Biochemist: The target is a NIPSNAP domain-containing protein from Sulfobacillus, possibly just one domain of it: MTRYIVEFRTNPGEGDKAMGLFRQMKEYFKNQHQKTLEVFYQAFGAPGTFQAVMDFESLAQLETLANAIRKDPAYQRLSDEARRVFTADSFSTSVYYQV

The starting binder is a nanobody: QVQLQESGGGLVQAGGSLRLSCAASGNIFKNDAMGWYRQAPGKEREFVAAILPSGVANYADSVKGRFTISRDNAKNTVYLQMNSLKPEDTAVYYCASGMYNYWGQGTQVTVSS

Computed backbone of the complex, before any changes:
């Protein structure tokens, strides 16, 4: 199992928009790619800190999805909204392998 | 629209106590971790305490044993009981929503030596 994690922060006061965007992103990945996106907030830590998590069977499966969404106008619209809601320099990406 | 309103700040002598309150409008309180943060003049804002919906709490090392965070979910209110106050506790105290990143306007706490 390959686990893909993105950590990021919402801009102050954008929490309602962030929740709406998380729902749209979850629907997009479920309906268009049969992938489950899980989103967690940091309960003890800086307010507005989140992790978005997606699990893959392999790195190759992750690369296939990344290539598909880069070309999809529906994803581009969601990504454009994300740039207005989340703090641009707050993104940190990690990939984990199951031991 | 959700608003957070702090109250209970003021001037107190060292060794004294204050109780801060944070009232939340709307429904964000139910599933949200709520916290207290403080900022002294010329310093960065720092974490003080946070509490989960379950009531489990976490504290900064500098306030452990002196401060207690609690919540009343029925009243959408978070409290910070501050005992054994020190001059270094002087700051503006902010209430914040962890999930929604909403902040109150702050309440001043001044601890005189």
């Amino acid at each position: 199992m390959t686990r893909y994690i993105v950590e990021f922060r919402t801009n102050p006061g954008e929490g309602d928009k962030a929740m709406g965007l998380f729902r749209q992103m979850k629907e997009y990945f479920k309906n268009q790619h049969q992938k489950t996106l899980e989103v967690f907030y940091q309960a003890f830590g800086a307010p507005g800190t989140f992790q978005a998590v997606m699990d893959f069977e392999s790195l190759a499966q992750l690369e296939t999805l990344a290539n598909a969404i880069r070309k999809d106008p529906a994803y581009q619209r969601l990504s454009d909204e994300a740039r207005r809601v989340f703090t641009a320099d707050s993104f940190s990406t990690s990939v984990y392998y199951q031991v | 629209q959700v608003q957070l309103q702090e109250s209970g700040g003021g001037l107190v002598q060292a060794g004294g106590s204050l109780r801060l309150s944070c009232a939340a409008s709307g429904n964000i309180f139910k599933n949200d971790a709520m916290g207290w943060y403080r900022q002294a003049p010329g310093k960065e804002r720092e974490f003080v305490a946070a509490i989960l919906p379950s009531g489990v709490a976490n504290y900064a090392d500098s306030v452990k044993g002196r401060f207690t965070i609690s919540r009343d979910n029925a009243k959408n209110t978070v409290y910070l009981q501050m005992n054994s106050l020190k001059p270094e506790d002087t700051a503006v105290y902010y209430c914040a929503s962890g999930m929604y990143n909403y902040w109150g306007q702050g309440t001043q706490v001044t601890v005189s030596s």

How does it sit?

Structural biologist: All structures and binding outcomes here are computed predictions, not measurements. Numbering runs sequentially along each chain, without an antibody scheme. The binder's CDR3 lies against the target's loops around Pro12 and Pro47 and the helix carrying Gly15, Asp16 and Met19. CDR1 meets the target's strand residue Tyr41, CDR2 covers its Phe44, and the binder's framework residues Tyr37 and Trp103 rest on its Pro47.

Biochemist: The first round pairs A50Y and Y100R. In CDR2, Ala50 touches the target's Phe44; in CDR3, Tyr100 lies against the target's helix. Is the variant predicted to bind less or more avidly?

Structural biologist: Far less avidly, with no reliable pose. Tyrosine may crowd Phe44, or arginine may suit the helix poorly; the pair doesn't separate these.

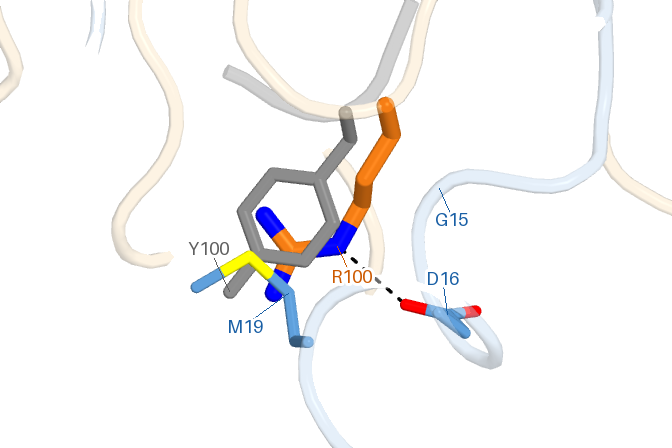
Y100R beside the target's Gly15, Asp16 and Met19, with the old side chain gray, the new one orange and target residues blue. In every panel, a dashed line is a polar contact in that particular model; the discussion ignores those that don't recur across predictions.

Biochemist: Next are D32G in CDR1 and S97R in CDR3. Asp32 grazes the target's Tyr41, and Ser97 its Pro47. Bad news for predicted binding?

Structural biologist: Yes, very bad, and the binder can't be placed with confidence. Such faint contacts don't explain it, though glycine might loosen CDR1.

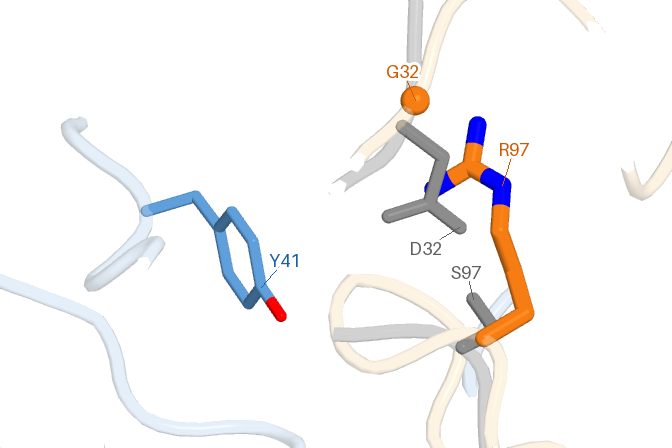
S97R and D32G, with the target's Tyr41.

Biochemist: CDR3's Asn101 hydrogen-bonds to the backbone of the target's Thr10 and Gly13, and nestles against its Pro12, Pro47 and Gly48. Weaker or stronger in the model with N101S?

Structural biologist: Weaker, and the pose becomes uncertain. Serine is probably too short to bridge those two target loops.

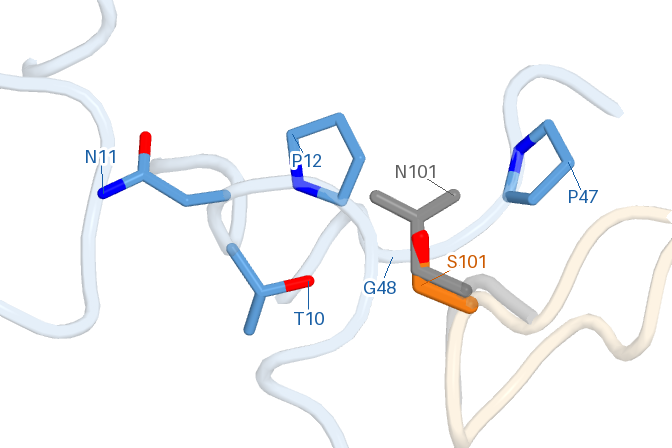
N101S among the target's Thr10, Asn11, Pro12, Pro47 and Gly48.

Biochemist: D32Y with N101K changes the residue grazing the target's Tyr41 and that same bridging asparagine. Is binding expected to be looser or tighter than the parent's?

Structural biologist: Far looser, with no dependable pose. A flexible, charged lysine may fit badly between the loops, but the tyrosine could also be responsible.

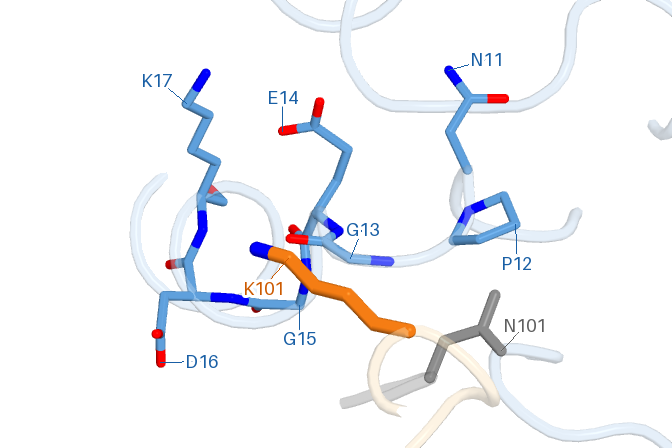
N101K laid onto the parent's pose, with the target's Asn11 through Lys17.

Biochemist: Now N58R and G98N. CDR2's Asn58 leans on the target's Phe44, and CDR3's Gly98 makes a backbone hydrogen bond with its Gly48. Does the prediction bring bad news?

Structural biologist: No, good news, and this becomes the parent. Arg58 still leans on Phe44. Asn98 keeps the backbone bond, adds one to the target's Ala43 backbone and touches its Pro47, plausibly filling space that glycine leaves empty.

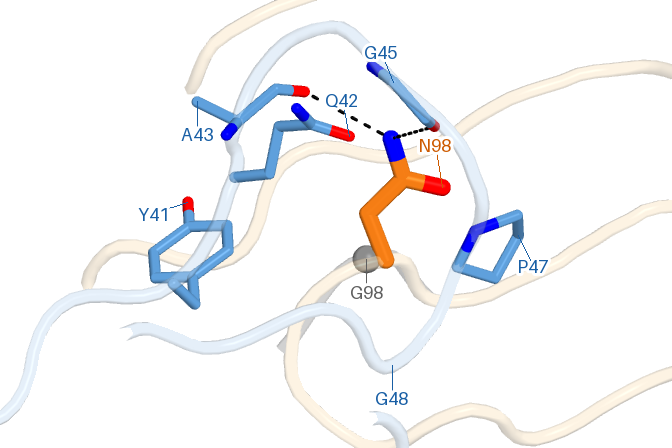
G98N with the target's Tyr41, Gln42, Ala43, Gly45, Pro47 and Gly48.

Biochemist: N101H again replaces the asparagine between the target's Pro12 and Pro47 loops. Is predicted binding weaker or stronger?

Structural biologist: Stronger, so it carries forward. His101 preserves the asparagine's contacts, touches the target's Asn11 and hydrogen-bonds to its Arg9. A flat, polar ring seems to fill the gap more fully while still bonding to the backbone.

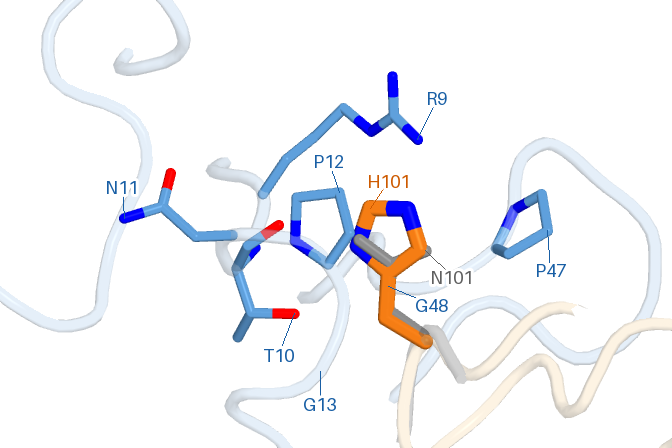
N101H with the target's Arg9 through Gly13, Pro47 and Gly48.

Biochemist: Take N31K with Y100I. CDR1's Asn31 bonds through its backbone to the target's Tyr41. Tyr100 now has a backbone bond to the target's Gly15 and covers Gly15 and Met19. Less or more avid, as modelled?

Structural biologist: Less avid. Lys31 keeps its bond, and Ile100 still touches both helix residues but loses the backbone bond. The binder's His101 gains a bond to the target's Pro47 backbone, apparently without compensating. Either swap could be costly.

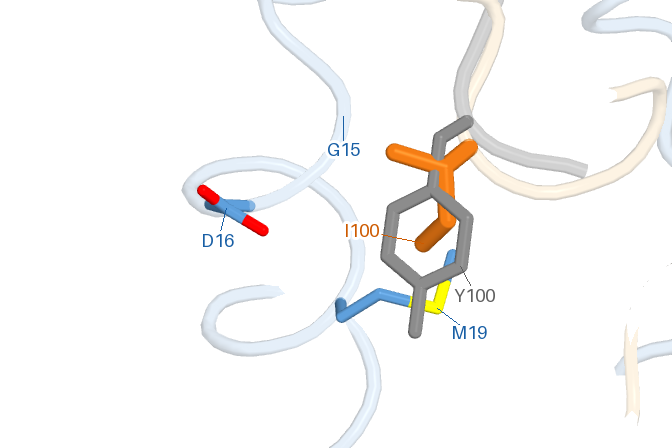
Y100I against the target's Gly15, Asp16 and Met19.

Biochemist: R58N reverts the arginine lying on the target's Phe44. Is that expected to harm binding?

Structural biologist: No, it neither harms nor helps, and the parent keeps Arg58. Asparagine touches Phe44 too, which suggests that G98N supplied the pair's earlier gain.

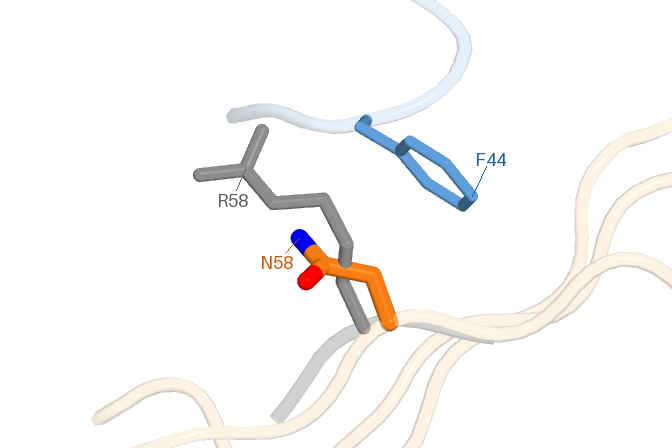
R58N beside the target's Phe44.

Biochemist: L52Q and H101F replace a CDR2 leucine on the target's Phe44 and the histidine between its loops. Weaker or stronger by prediction?

Structural biologist: Much weaker, and no convincing pose emerges. Phenylalanine offers a ring without histidine's side-chain hydrogen bonds, while glutamine puts a polar group against Phe44. Either could matter.

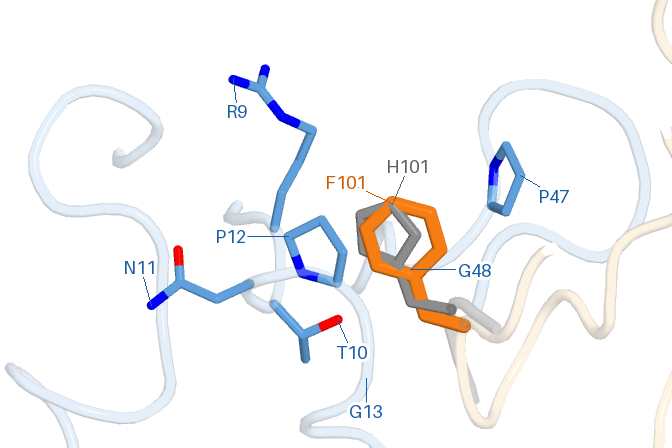
H101F with the target's Arg9 through Gly13, Pro47 and Gly48.

Biochemist: I51L comes with Y100I. CDR2's Ile51 only brushes the target's Phe44, and Tyr100 covers its helix. Is the modelled grip looser or tighter?

Structural biologist: Looser. Leu51 has no consistent target contact. Ile100 retains the packing and, this time, the backbone bond, so losing that bond can't explain both setbacks. A broad ring may cover the helix better, although Y100I never appears alone.

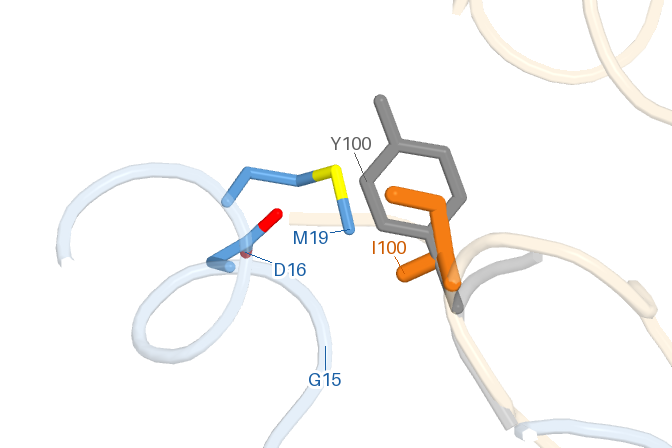
Y100I near the target's Gly15, Asp16 and Met19.

Biochemist: N31D alters the residue whose backbone bonds to the target's Tyr41. Is the computed news bad?

Structural biologist: Neither bad nor good, so the parent stands. Asp31 loses the bond and scarcely reaches Tyr41, suggesting that this contact is dispensable.

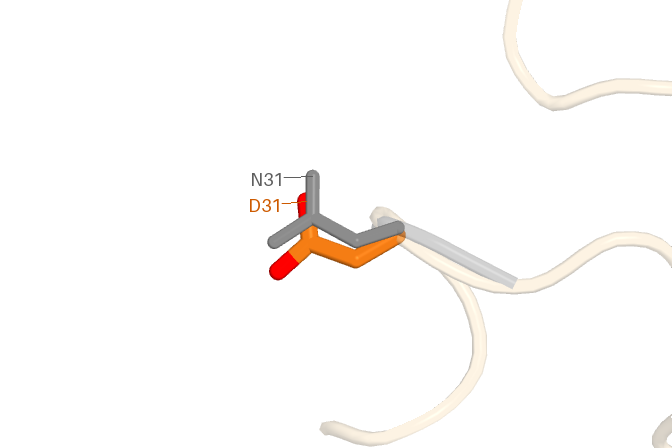
N31D, with no target residue close enough to be drawn.

Biochemist: Then A33W and Y102N. CDR1's Ala33 sits against the target's Tyr41 and Ala43, with a backbone bond to Tyr41. CDR3's Tyr102 rests on the target's Gly13 and hydrogen-bonds to its Asp16. Weaker or stronger in the model?

Structural biologist: Far weaker, without a trustworthy pose. Tryptophan may overfill alanine's space, and asparagine may fall short of Asp16.

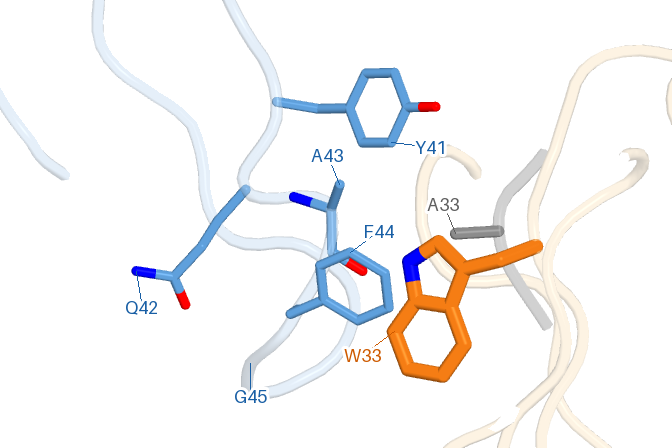
A33W with the target's Tyr41 through Gly45.

Biochemist: With A57K, at a CDR2 residue that skims the target's Phe44, is the variant predicted to bind less or more avidly?

Structural biologist: About equally, and it isn't kept. Lysine also just skims Phe44, probably staying at the rim. The binder's Asn98 gains a bond to the target's Gly45 backbone, to no evident benefit.

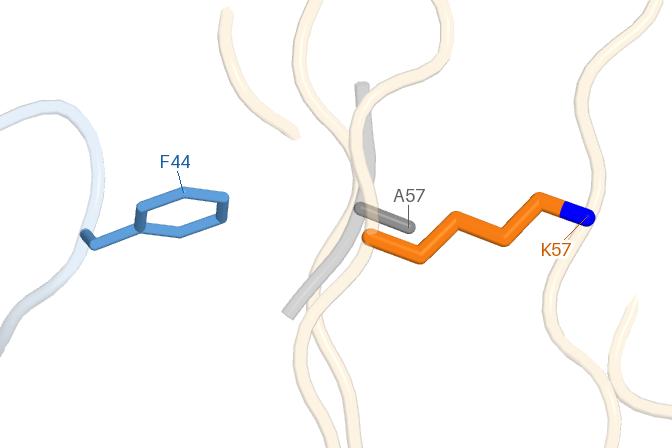
A57K near the target's Phe44.

Biochemist: Consider S97Y with N98V. Ser97 grazes the target's Pro47; Asn98 touches it and bonds to the backbone of the target's Ala43 and Gly48. Bad news for expected binding?

Structural biologist: No, good news, giving a new parent. Tyr97 still only grazes Pro47. Val98 keeps the Gly48 bond and trades the other contacts for packing against the target's Tyr41 and Ala43. The binder's framework Phe47 also settles onto the target's Phe44 and Gly45. Better nonpolar packing is a plausible cause, but neither swap can claim it alone.

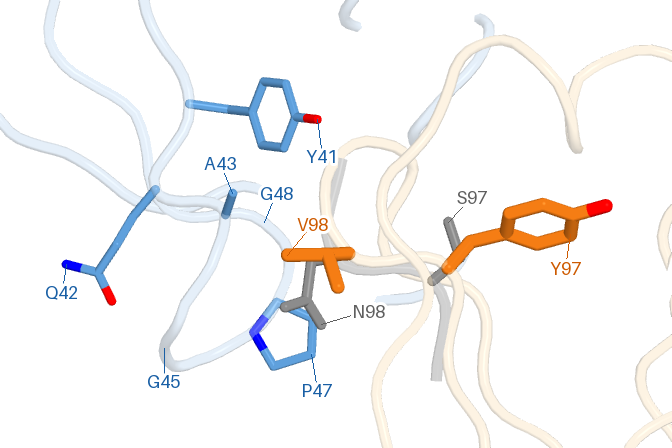
N98V and S97Y with the target's Tyr41, Gln42, Ala43, Gly45, Pro47 and Gly48.

Biochemist: L52I reshapes the leucine on the target's Phe44. Is modelled binding weaker or stronger?

Structural biologist: Neither, so Leu52 stays. Isoleucine touches Phe44 as well, presumably offering a similar greasy surface.

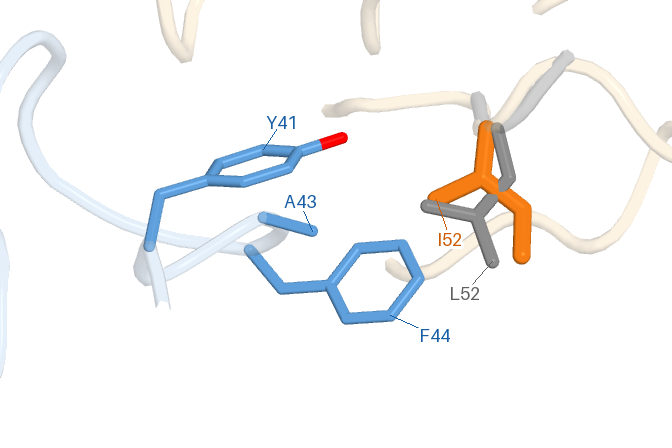
L52I with the target's Tyr41, Ala43 and Phe44.

Biochemist: A57S replaces the alanine skimming the target's Phe44. Looser or tighter than the parent, by prediction?

Structural biologist: About the same, and the parent is unchanged. Serine, like lysine, hardly reaches the target.

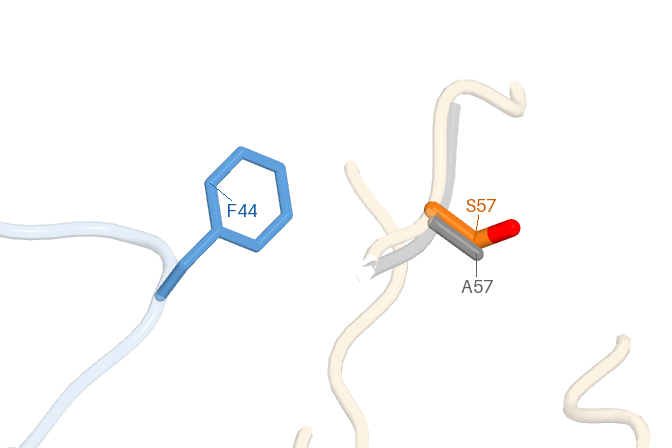
A57S near the target's Phe44.

Biochemist: Which design is best overall?

Structural biologist: The one carrying N58R, S97Y, G98V (by way of asparagine) and N101H. It has a confidently modelled interface and is predicted to bind far better than the start.

Its sequence is: QVQLQESGGGLVQAGGSLRLSCAASGNIFKNDAMGWYRQAPGKEREFVAAILPSGVARYADSVKGRFTISRDNAKNTVYLQMNSLKPEDTAVYYCAYVMYHYWGQGTQVTVSS

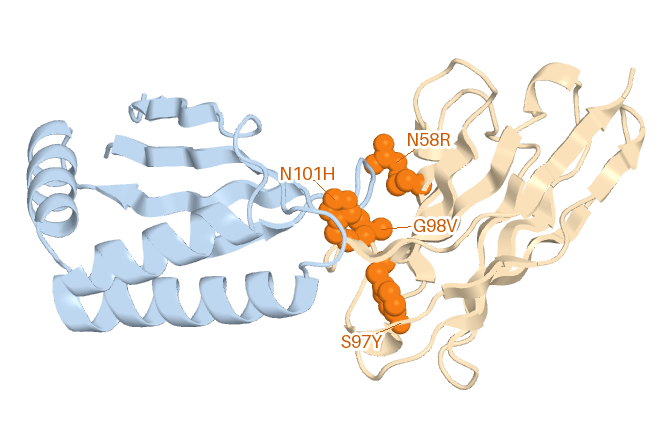
The whole final complex, target pale blue and binder pale orange, with side chains that differ from the start as orange spheres.

Biochemist: What does this target want from a binder?

Structural biologist: The predictions favor a closely fitted CDR3. Position 98 suits a compact side chain, with its backbone bonded to the target's Gly48; valine, alongside Tyr97, fares best. Position 101 suits histidine, bonding to the target's Thr10 and Gly13, though its Arg9 bond is absent from the final model. The binder's Tyr100 and Tyr102 cover the start of the target's helix. Its Met99, never varied, lies against the target's Met19, Tyr41 and Phe50.

Around that core, the favored designs keep a small Ala33 by the target's Tyr41, nonpolar Phe47, Ala50 and Leu52 or Ile52 against its Phe44, and Tyr37 and Trp103 on its Pro47. Binder positions 31, 57 and 58 tolerate the single swaps tried. The predictions argue against serine at 101. More tentatively, since these swaps come in pairs, they discourage lysine or phenylalanine there, bulk at 33 or 50, glutamine at 52, and giving up either tyrosine at 100 or 102.